The target is a bacterial Ada DNA repair metal-binding domain-containing protein, or possibly one domain of it.

Target sequence: MIRHTALDRSLLHRLLRQKKLTLGGNRNLRIYGRLDCRAGKRMNVENRVFFADEAEALANGYRPCAVCMPAAYRRWLRHQ

Starting nanobody, numbered sequentially along the chain: QVQLQESGGGLVQPGGSLRLSCAASGSISRIELMGWYRQAPGKQREPVAISFEYRKPFYAEPVKGRFTISRDNAQNKVYLQMNSLKPEDTAVYYCWLFDEGYDKPSWGQGTQVTVSS

The predicted pose of the binder on its target:
């Protein structure tokens, strides 16, 4: 899990291009989602985190966003 | 504050090797990220290699397979082994880190690497 505040724009763009980061999250809400999720775009940068994949996000105690990842959210619910 | 001290730069022929070193000191909490940026004349400073605590390093595409980043967490040091150097690698190389106890990254003063015949 990497905090957005650790990354300048150039490094972030390169990590995204290399697919080192594929998901975003809110560290206060413990919700992860797609990087293009519009709900996540209004998030305070201090709360934003990035993950390599769903496995990392789940291991850190985050749940899928019900809006941008509804199938993943339904799968997560079945295992609660 | 965190202070960074680089060493290992210099003049080298194409195909040669250099090893850069950087030591972090001061009020260190937990260093999440350490690595190297470079700035060539007339270009923007760009990331070269970033070491993460628990995942594989990032390498910029032009340096993959030639550069190796390594980290000594006990001594708060980061290294950049630069092999098969090319004239295009000529730049000022900056040590860089992010400590989670701070809200901004820390930067070294830079060390010049010149690859020329």
């Amino acid at each position: 899990m990497i905090r957005h505040t650790a990354l300048d724009r150039s490094l972030l763009h390169r990590l995204l291009r290399q697919k080192k980061l594929t998901l975003g999250g809110n560290r206060n809400l413990r919700i992860y989602g797609r990087l293009d999720c519009r709900a996540g775009k209004r998030m305070n940068v201090e709360n934003r985190v990035f993950f390599a994949d769903e496995a990392e996000a789940l291991a850190n105690g985050y749940r899928p966003c019900a809006v941008c990842m509804p199938a993943a959210y339904r799968r997560w619910l079945r295992h609660q | 504050q965190v202070q960074l001290q680089e060493s290992g730069g210099g003049l080298v022929q194409p195909g040669g090797s250099l090893r850069l070193s950087c030591a972090a000191s001061g009020s260190i909490s937990r260093i999440e990220l350490m690595g190297w940026y470079r700035q060539a004349p007339g270009k923007q400073r760009e990331p070269v290699a970033i070491s993460f605590e628990y995942r594989k390093p990032f390498y910029a595409e032009p340096v993959k397979g030639r550069f190796t980043i390594s980290r000594d967490n006990a001594q708060n040091k980061v290294y950049l082994q630069m092999n098969s150097l090319k004239p295009e690698d000529t730049a000022v190389y900056y040590c860089w880190l992010f400590d989670e106890g701070y809200d901004k990254p820390s930067w070294g003063q830079g060390t010049q690497v010149t690859v020329s015949s």

Every structure and outcome described here is a computational prediction, not a measurement.

The first candidate combines L33I in the binder's CDR1 with P57A in CDR2. Leu33 grazes the target's Ala6 and Leu7, and Pro57 just reaches its Lys20. Predicted binding is essentially unchanged, so the starting design stays. Ile33 rests against the target's Ile2, while Ala57 remains on the fringe of Lys20. Trading one aliphatic contact for another seems to gain little.

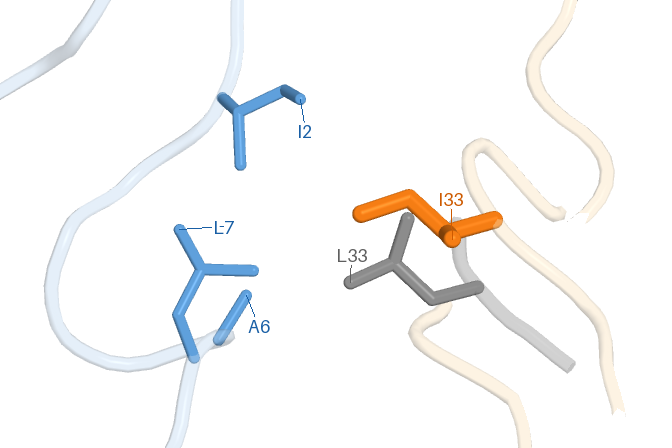
L33I near the target's Ile2, Ala6 and Leu7, with the old side chain in gray, the new one in orange and target residues in blue. Only one of the repeated predictions is pictured each time, with dashes for its possible hydrogen bonds; the discussion ignores those that don't recur across predictions.

The swap F58L alters a CDR2 residue that lies across Leu11, Arg14, Leu15 and Gln18 of a target helix. This candidate is far less likely to bind, by the model, and no reliable complex emerges. Leucine is hydrophobic too, but probably lacks the broad, flat surface needed to span successive helical turns.

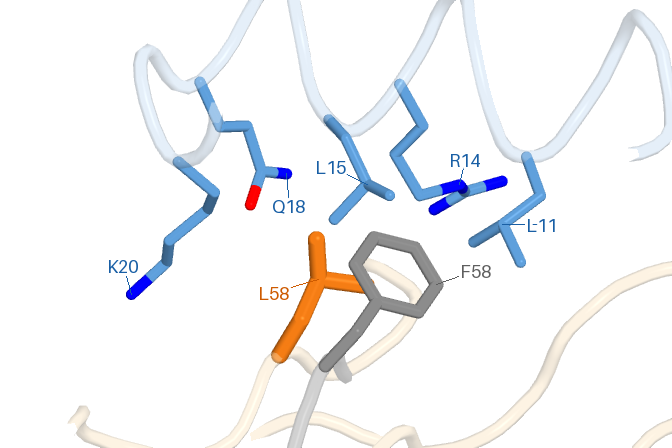
F58L with the target's Leu11, Arg14, Leu15, Gln18 and Lys20.

In CDR3, F98Y adds a hydroxyl to a ring that sits against the target's Ala6. The candidate outperforms the starting design in silico and becomes the best design so far. Tyr98 keeps the same contact and shows no new hydrogen bond, so the contacts leave the gain unexplained.

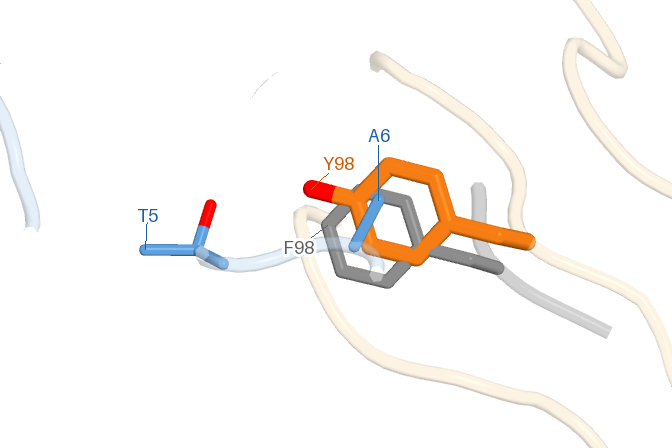
F98Y beside the target's Thr5 and Ala6.

F52Y makes the same chemical change in CDR2, where Phe52 touches the target's Ile2 and Leu15. Predicted binding is reduced, and Phe52 stays. The tyrosine keeps Ile2 but exchanges Leu15 for Lys20. Despite a new hydrogen bond from the binder's Glu32 to the target's Met1 backbone, the interface suffers elsewhere: binder residues Glu46 and Arg55 lose their salt bridges to the target's Arg14 and Glu56, and Glu61 loses its hydrogen bond to the target's Gln18. The hydroxyl may nudge the nanobody into a less favorable position.

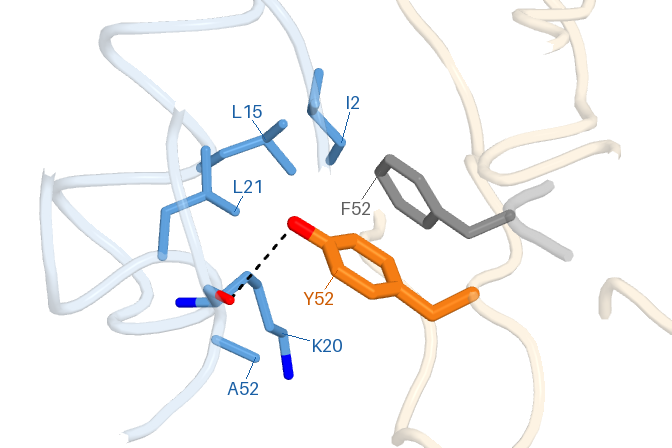
F52Y among the target's Ile2, Leu15, Lys20, Leu21 and Ala52.

The next candidate pairs L33I with Y98R. In the best design so far, Leu33 contacts the target's Ile2, and Tyr98 its Ala6. The pair ranks far worse and yields no dependable binding pose. Since Ile33 was tolerated earlier, suspicion falls on the flexible, charged arginine replacing a ring, although that swap is not isolated.

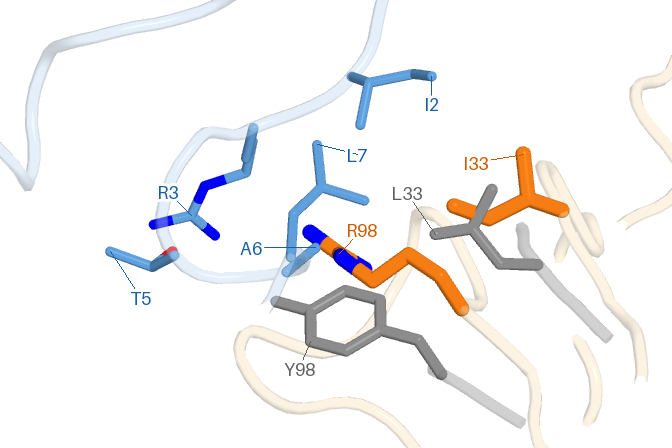
Y98R and L33I with the target's Ile2, Arg3, Thr5, Ala6 and Leu7.

E32F and F58H come together, changing a CDR1 glutamate that skims the target's Met1 and Ile2 and the ring that covers its Leu11, Arg14, Leu15 and Gln18. Predicted binding drops sharply, and the model cannot place the nanobody with confidence. Histidine is smaller and more polar than phenylalanine and may cover the leucines poorly, but Phe32 could share the blame.

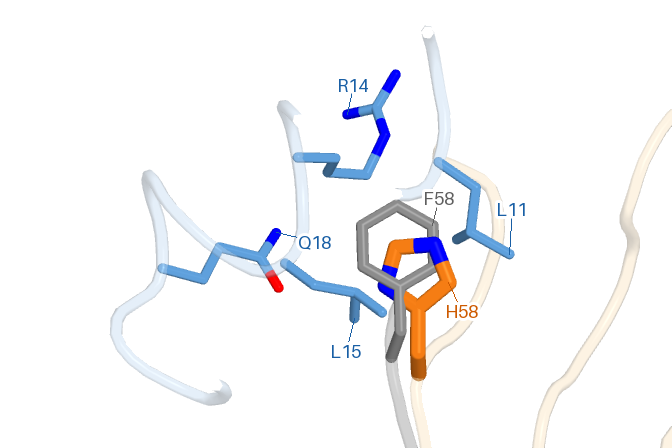
F58H against the target's Leu11, Arg14, Leu15 and Gln18.

The binder's Asp103, in CDR3, forms a salt bridge with the target's Arg3 and a hydrogen bond with its Thr5. With D103W, the candidate underperforms badly in silico. No trustworthy pose is found. Tryptophan removes the negative charge and adds considerable bulk at a polar edge, and either change could be responsible.

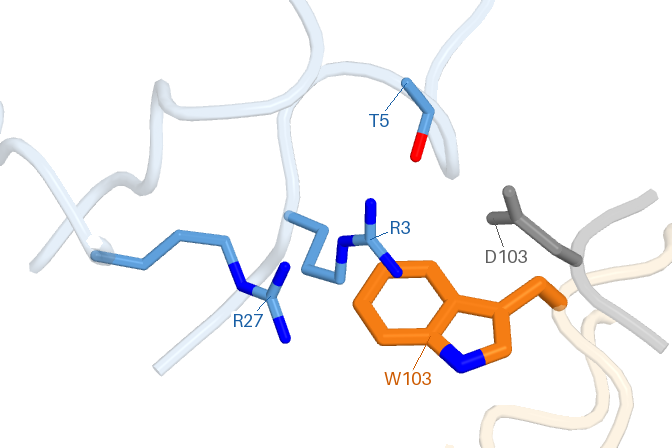
D103W laid onto the earlier design's pose, with the target's Arg3, Thr5 and Arg27.

Y98R returns alongside D103L, replacing both the ring on the target's Ala6 and the aspartate that engages its Arg3 and Thr5. By the model, binding is much less likely, and the docking is again uncertain. Together the swaps make CDR3 more positive near the target's Arg3, which may be unfavorable, but their effects cannot be separated.

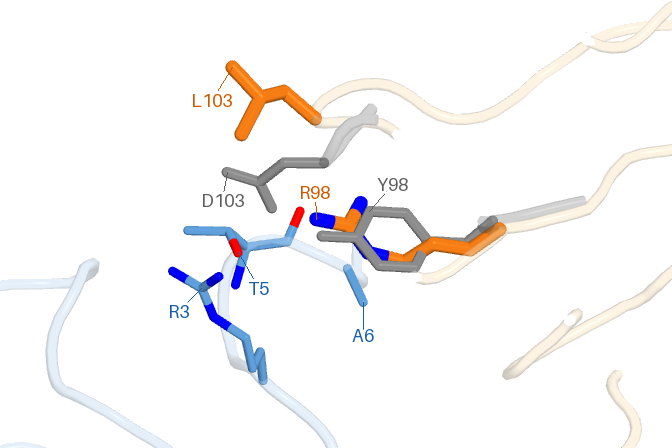
Y98R and D103L laid onto the earlier design's pose, near the target's Arg3, Thr5 and Ala6.

L33S puts a small polar residue where the binder's leucine meets the target's Ile2. It ranks far worse, with no well-defined complex. Set beside the tolerated isoleucine, this suggests that position 33 needs a sizable hydrophobic side chain.

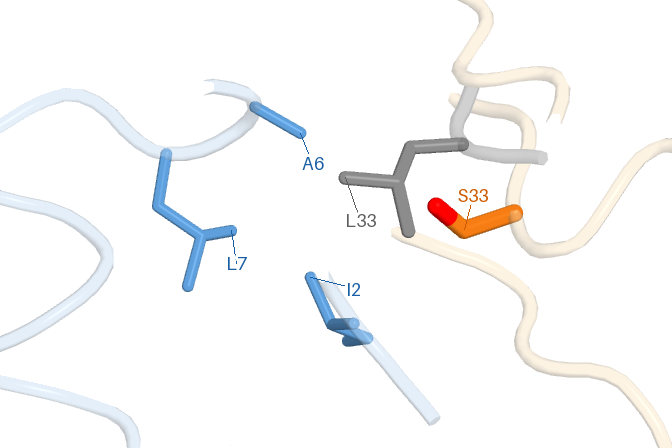
L33S near the target's Ile2, Ala6 and Leu7.

K56P and P57W change neighboring CDR2 residues, each of which only brushes the target's Lys20. Predicted binding is improved, and both swaps join Tyr98 in the best design so far. Pro56 makes no lasting contact, but Trp57 spreads over the target's Ile2, Leu15, Lys20 and Leu21, and makes a backbone hydrogen bond with Lys20. The gain comes even though the binder's Phe52 leaves the target's Leu15, and its Arg55 and Asp103 lose their salt bridges. The large indole probably fills an underused hydrophobic patch, though proline may also help by shaping the loop.

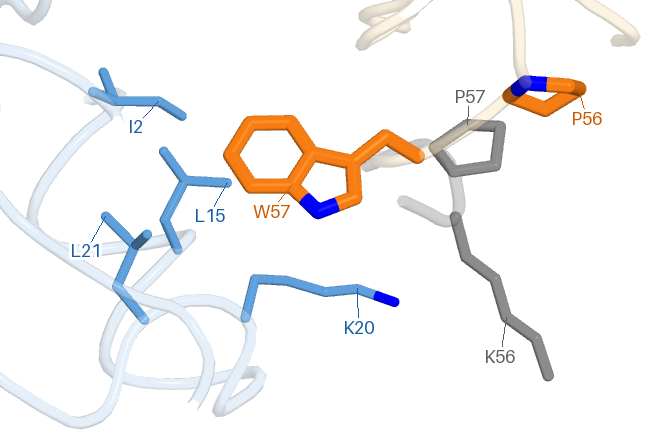
P57W and K56P with the target's Ile2, Leu15, Lys20 and Leu21.

W57M and Y98M substitute methionine for that tryptophan and for the tyrosine on the target's Ala6. The candidate underperforms by a wide margin in silico. Met98 still touches Ala6, but Met57 retains only a faint contact with the target's Lys20. New polar links from the binder's Glu32, Asp99 and Tyr102 to the target's Arg3 do not compensate. Uncovering the hydrophobic patch is a plausible cause, though losing the ring at 98 may matter as well.

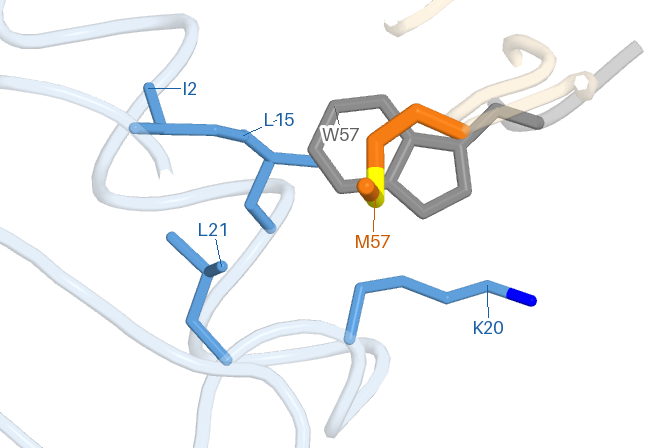
W57M beside the target's Ile2, Leu15, Lys20 and Leu21.

Y59R changes a CDR2 residue whose backbone hydrogen-bonds to the target's Gln18. This candidate is less likely to bind, by the model. The backbone bond survives, but the binder's Phe58 slips off the target's Leu11 and its Glu61 lets go of Gln18. The binder's Glu32 gains a hydrogen bond to the target's Met1 while approaching the like-charged Glu56, which the binder's Phe52 now touches. The effect looks indirect, as though the ring at 59 helps position its neighbors.

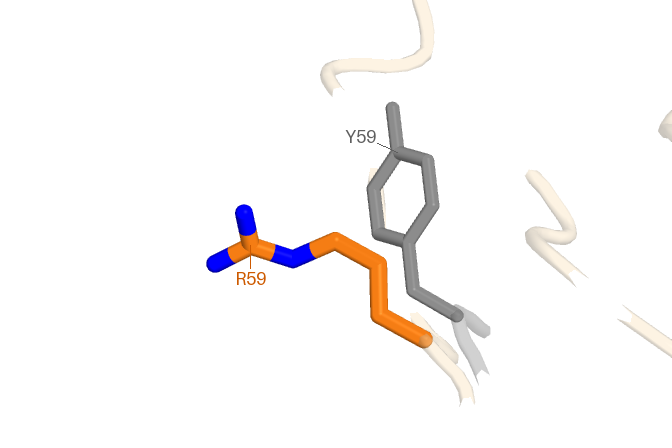
Y59R, with no target residue close enough to be drawn.

Y98Q alone replaces the CDR3 ring that rests on the target's Ala6. Predicted binding is greatly reduced. Gln98 still touches Ala6, so the list of contacts does not account for the loss. Given that phenylalanine and tyrosine both serve here, an aromatic ring may provide a fit or loop support that a flexible amide cannot.

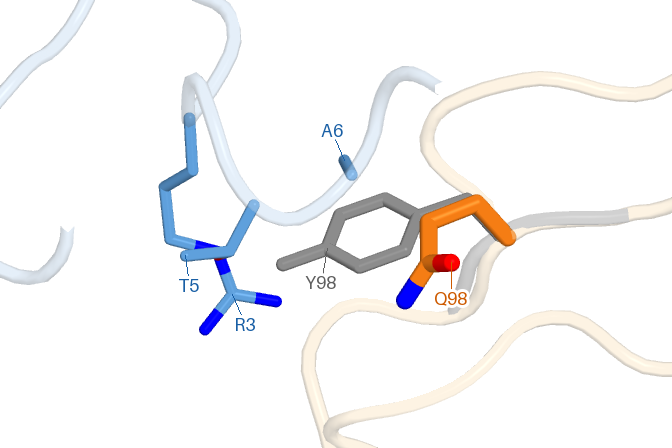
Y98Q with the target's Arg3, Thr5 and Ala6.

E32Q removes the charge from the CDR1 residue that lightly touches the target's Met1 and Ile2. It ranks better and is carried into the best design so far. Gln32 forms a hydrogen bond with the Met1 backbone. Glutamate made such a bond in the F52Y and Y59R candidates, but both times came close to the target's Glu56. The neutral amide probably allows the bond without that repulsion.

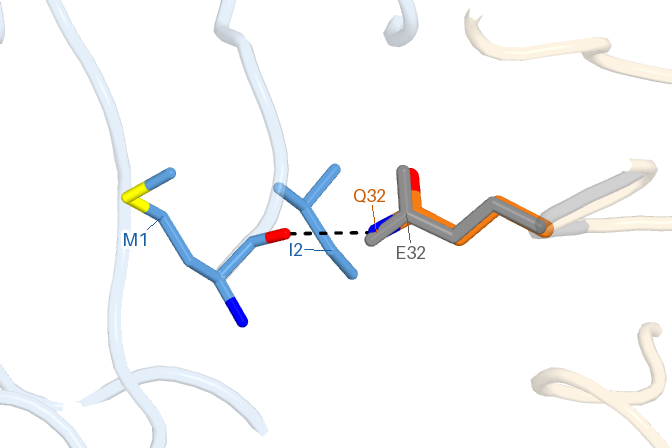
E32Q next to the target's Met1 and Ile2.

L33M and F52L alter two binder residues that both lean on the target's Ile2. The resulting candidate is more likely to bind, by the model, and both swaps are kept in the best design so far. Met33 reaches the target's Leu7 as well as Ile2, while Leu52 now hardly meets Ile2. Methionine's reach may extend the hydrophobic contact, and the ring at 52 may be dispensable with Trp57 present, but neither swap can be credited alone.

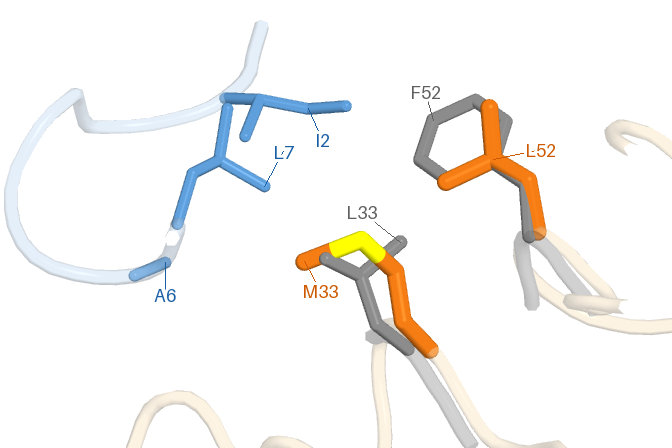
L33M and F52L with the target's Ile2, Ala6 and Leu7.

I50P, at a CDR2 residue in marginal contact with the target's Leu11, is combined with Y98N at the ring on its Ala6. The pair underperforms severely in silico and gives no credible pose. Asparagine may fall short as glutamine did, while proline could distort the strand leading into CDR2.

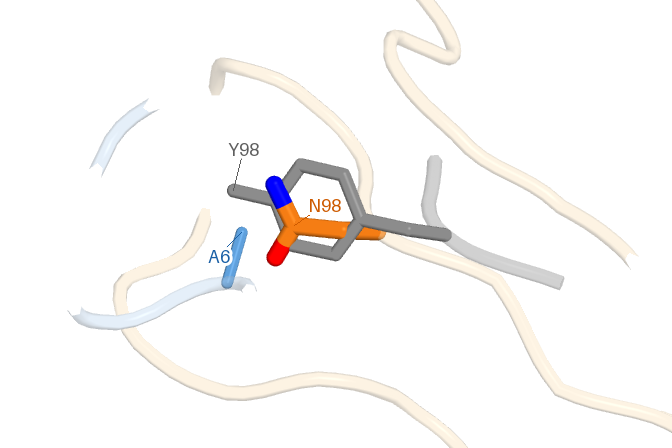
Y98N beside the target's Ala6.

Q32P replaces the binder's glutamine that hydrogen-bonds to the target's Met1 backbone. Predicted binding falls steeply. Pro32 has no stable contact with the target, and the adjacent Met33 loses the target's Leu7. Proline cannot offer the side-chain hydrogen bond, and its rigid backbone probably reshapes CDR1.

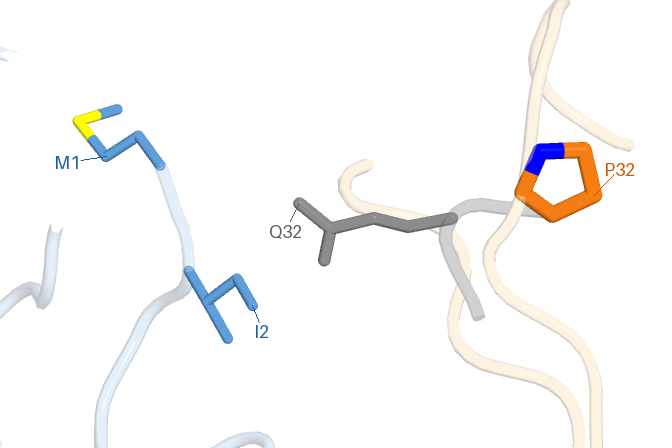
Q32P near the target's Met1 and Ile2.

F58Y adds a hydroxyl to the ring lying over the target's Leu11, Arg14, Leu15 and Gln18. The candidate ranks about the same, and Phe58 is retained. Tyr58 keeps Arg14, Leu15 and Gln18 but not Leu11. Unlike leucine, or histidine in its paired trial, it preserves the six-membered ring, which appears to be the important feature.

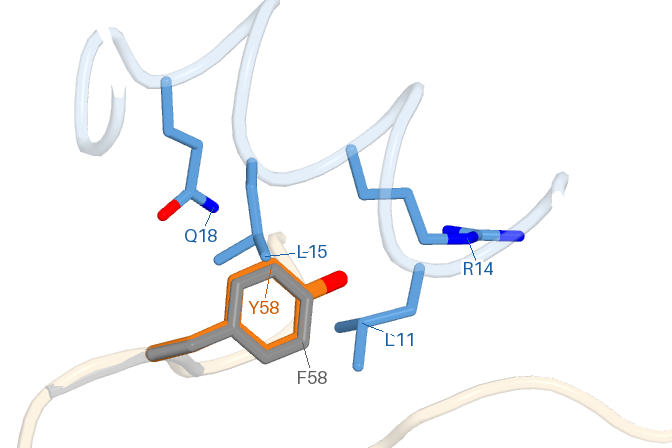
F58Y against the target's Leu11, Arg14, Leu15 and Gln18.

Y59F removes the hydroxyl from the binder residue whose backbone bonds to the target's Gln18. Predicted binding is about unchanged, so Tyr59 stays. The backbone bond persists, and the binder's Ile50 settles against the target's Leu11. Taken with the arginine result, this suggests that the ring is useful and the hydroxyl optional.

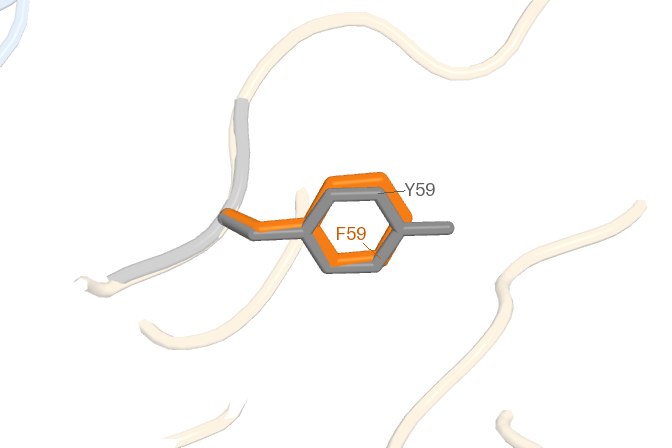
Y59F, with no target residue near enough to be shown.

The best design overall carries E32Q, L33M, F52L, K56P, P57W and F98Y. It ranks far better than the starting nanobody, and its interface is predicted with confidence.

Final sequence: QVQLQESGGGLVQPGGSLRLSCAASGSISRIQMMGWYRQAPGKQREPVAISLEYRPWFYAEPVKGRFTISRDNAQNKVYLQMNSLKPEDTAVYYCWLYDEGYDKPSWGQGTQVTVSS

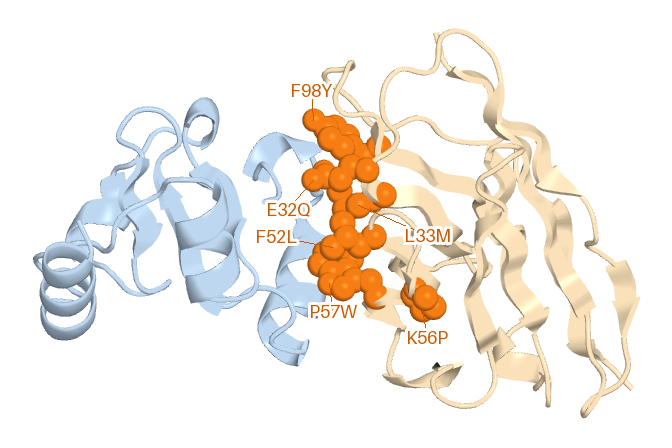
The whole final complex, with the target in pale blue, the binder in pale orange and the side chains that differ from the start as orange spheres.

The predictions favor a binder that covers the hydrophobic surface formed by the target's Ile2, Ala6, Leu7, Leu11, Leu15 and Leu21. Aromatic residues carry much of this interface: tryptophan at binder position 57, introduced together with Pro56, phenylalanine or tyrosine at 58 across the helix, and preferably tyrosine at 98 on Ala6. Position 33 suits a substantial hydrophobic side chain, with methionine alongside Leu52 faring best. Position 32 favors neutral glutamine for bonding to the target's Met1 backbone, and 59 favors a ring, seemingly for support.

Other binder contacts are present in the final model but were never varied: Tyr37 with the target's Asp8, Glu46 with Arg14, Pro47 with Ser10, Leu11 and Arg14, Glu61 with Gln18, and Trp96 with Leu11.

The predictions argue against giving up the six-membered rings at binder positions 58 and 98, and against proline at 32, serine at 33, tyrosine at 52, arginine at 59 and tryptophan at 103. Extra polar contacts did not rescue the candidate that gave up its rings at 57 and 98, so the models favor securing the aromatic and hydrophobic fit first and refining the polar rim afterward.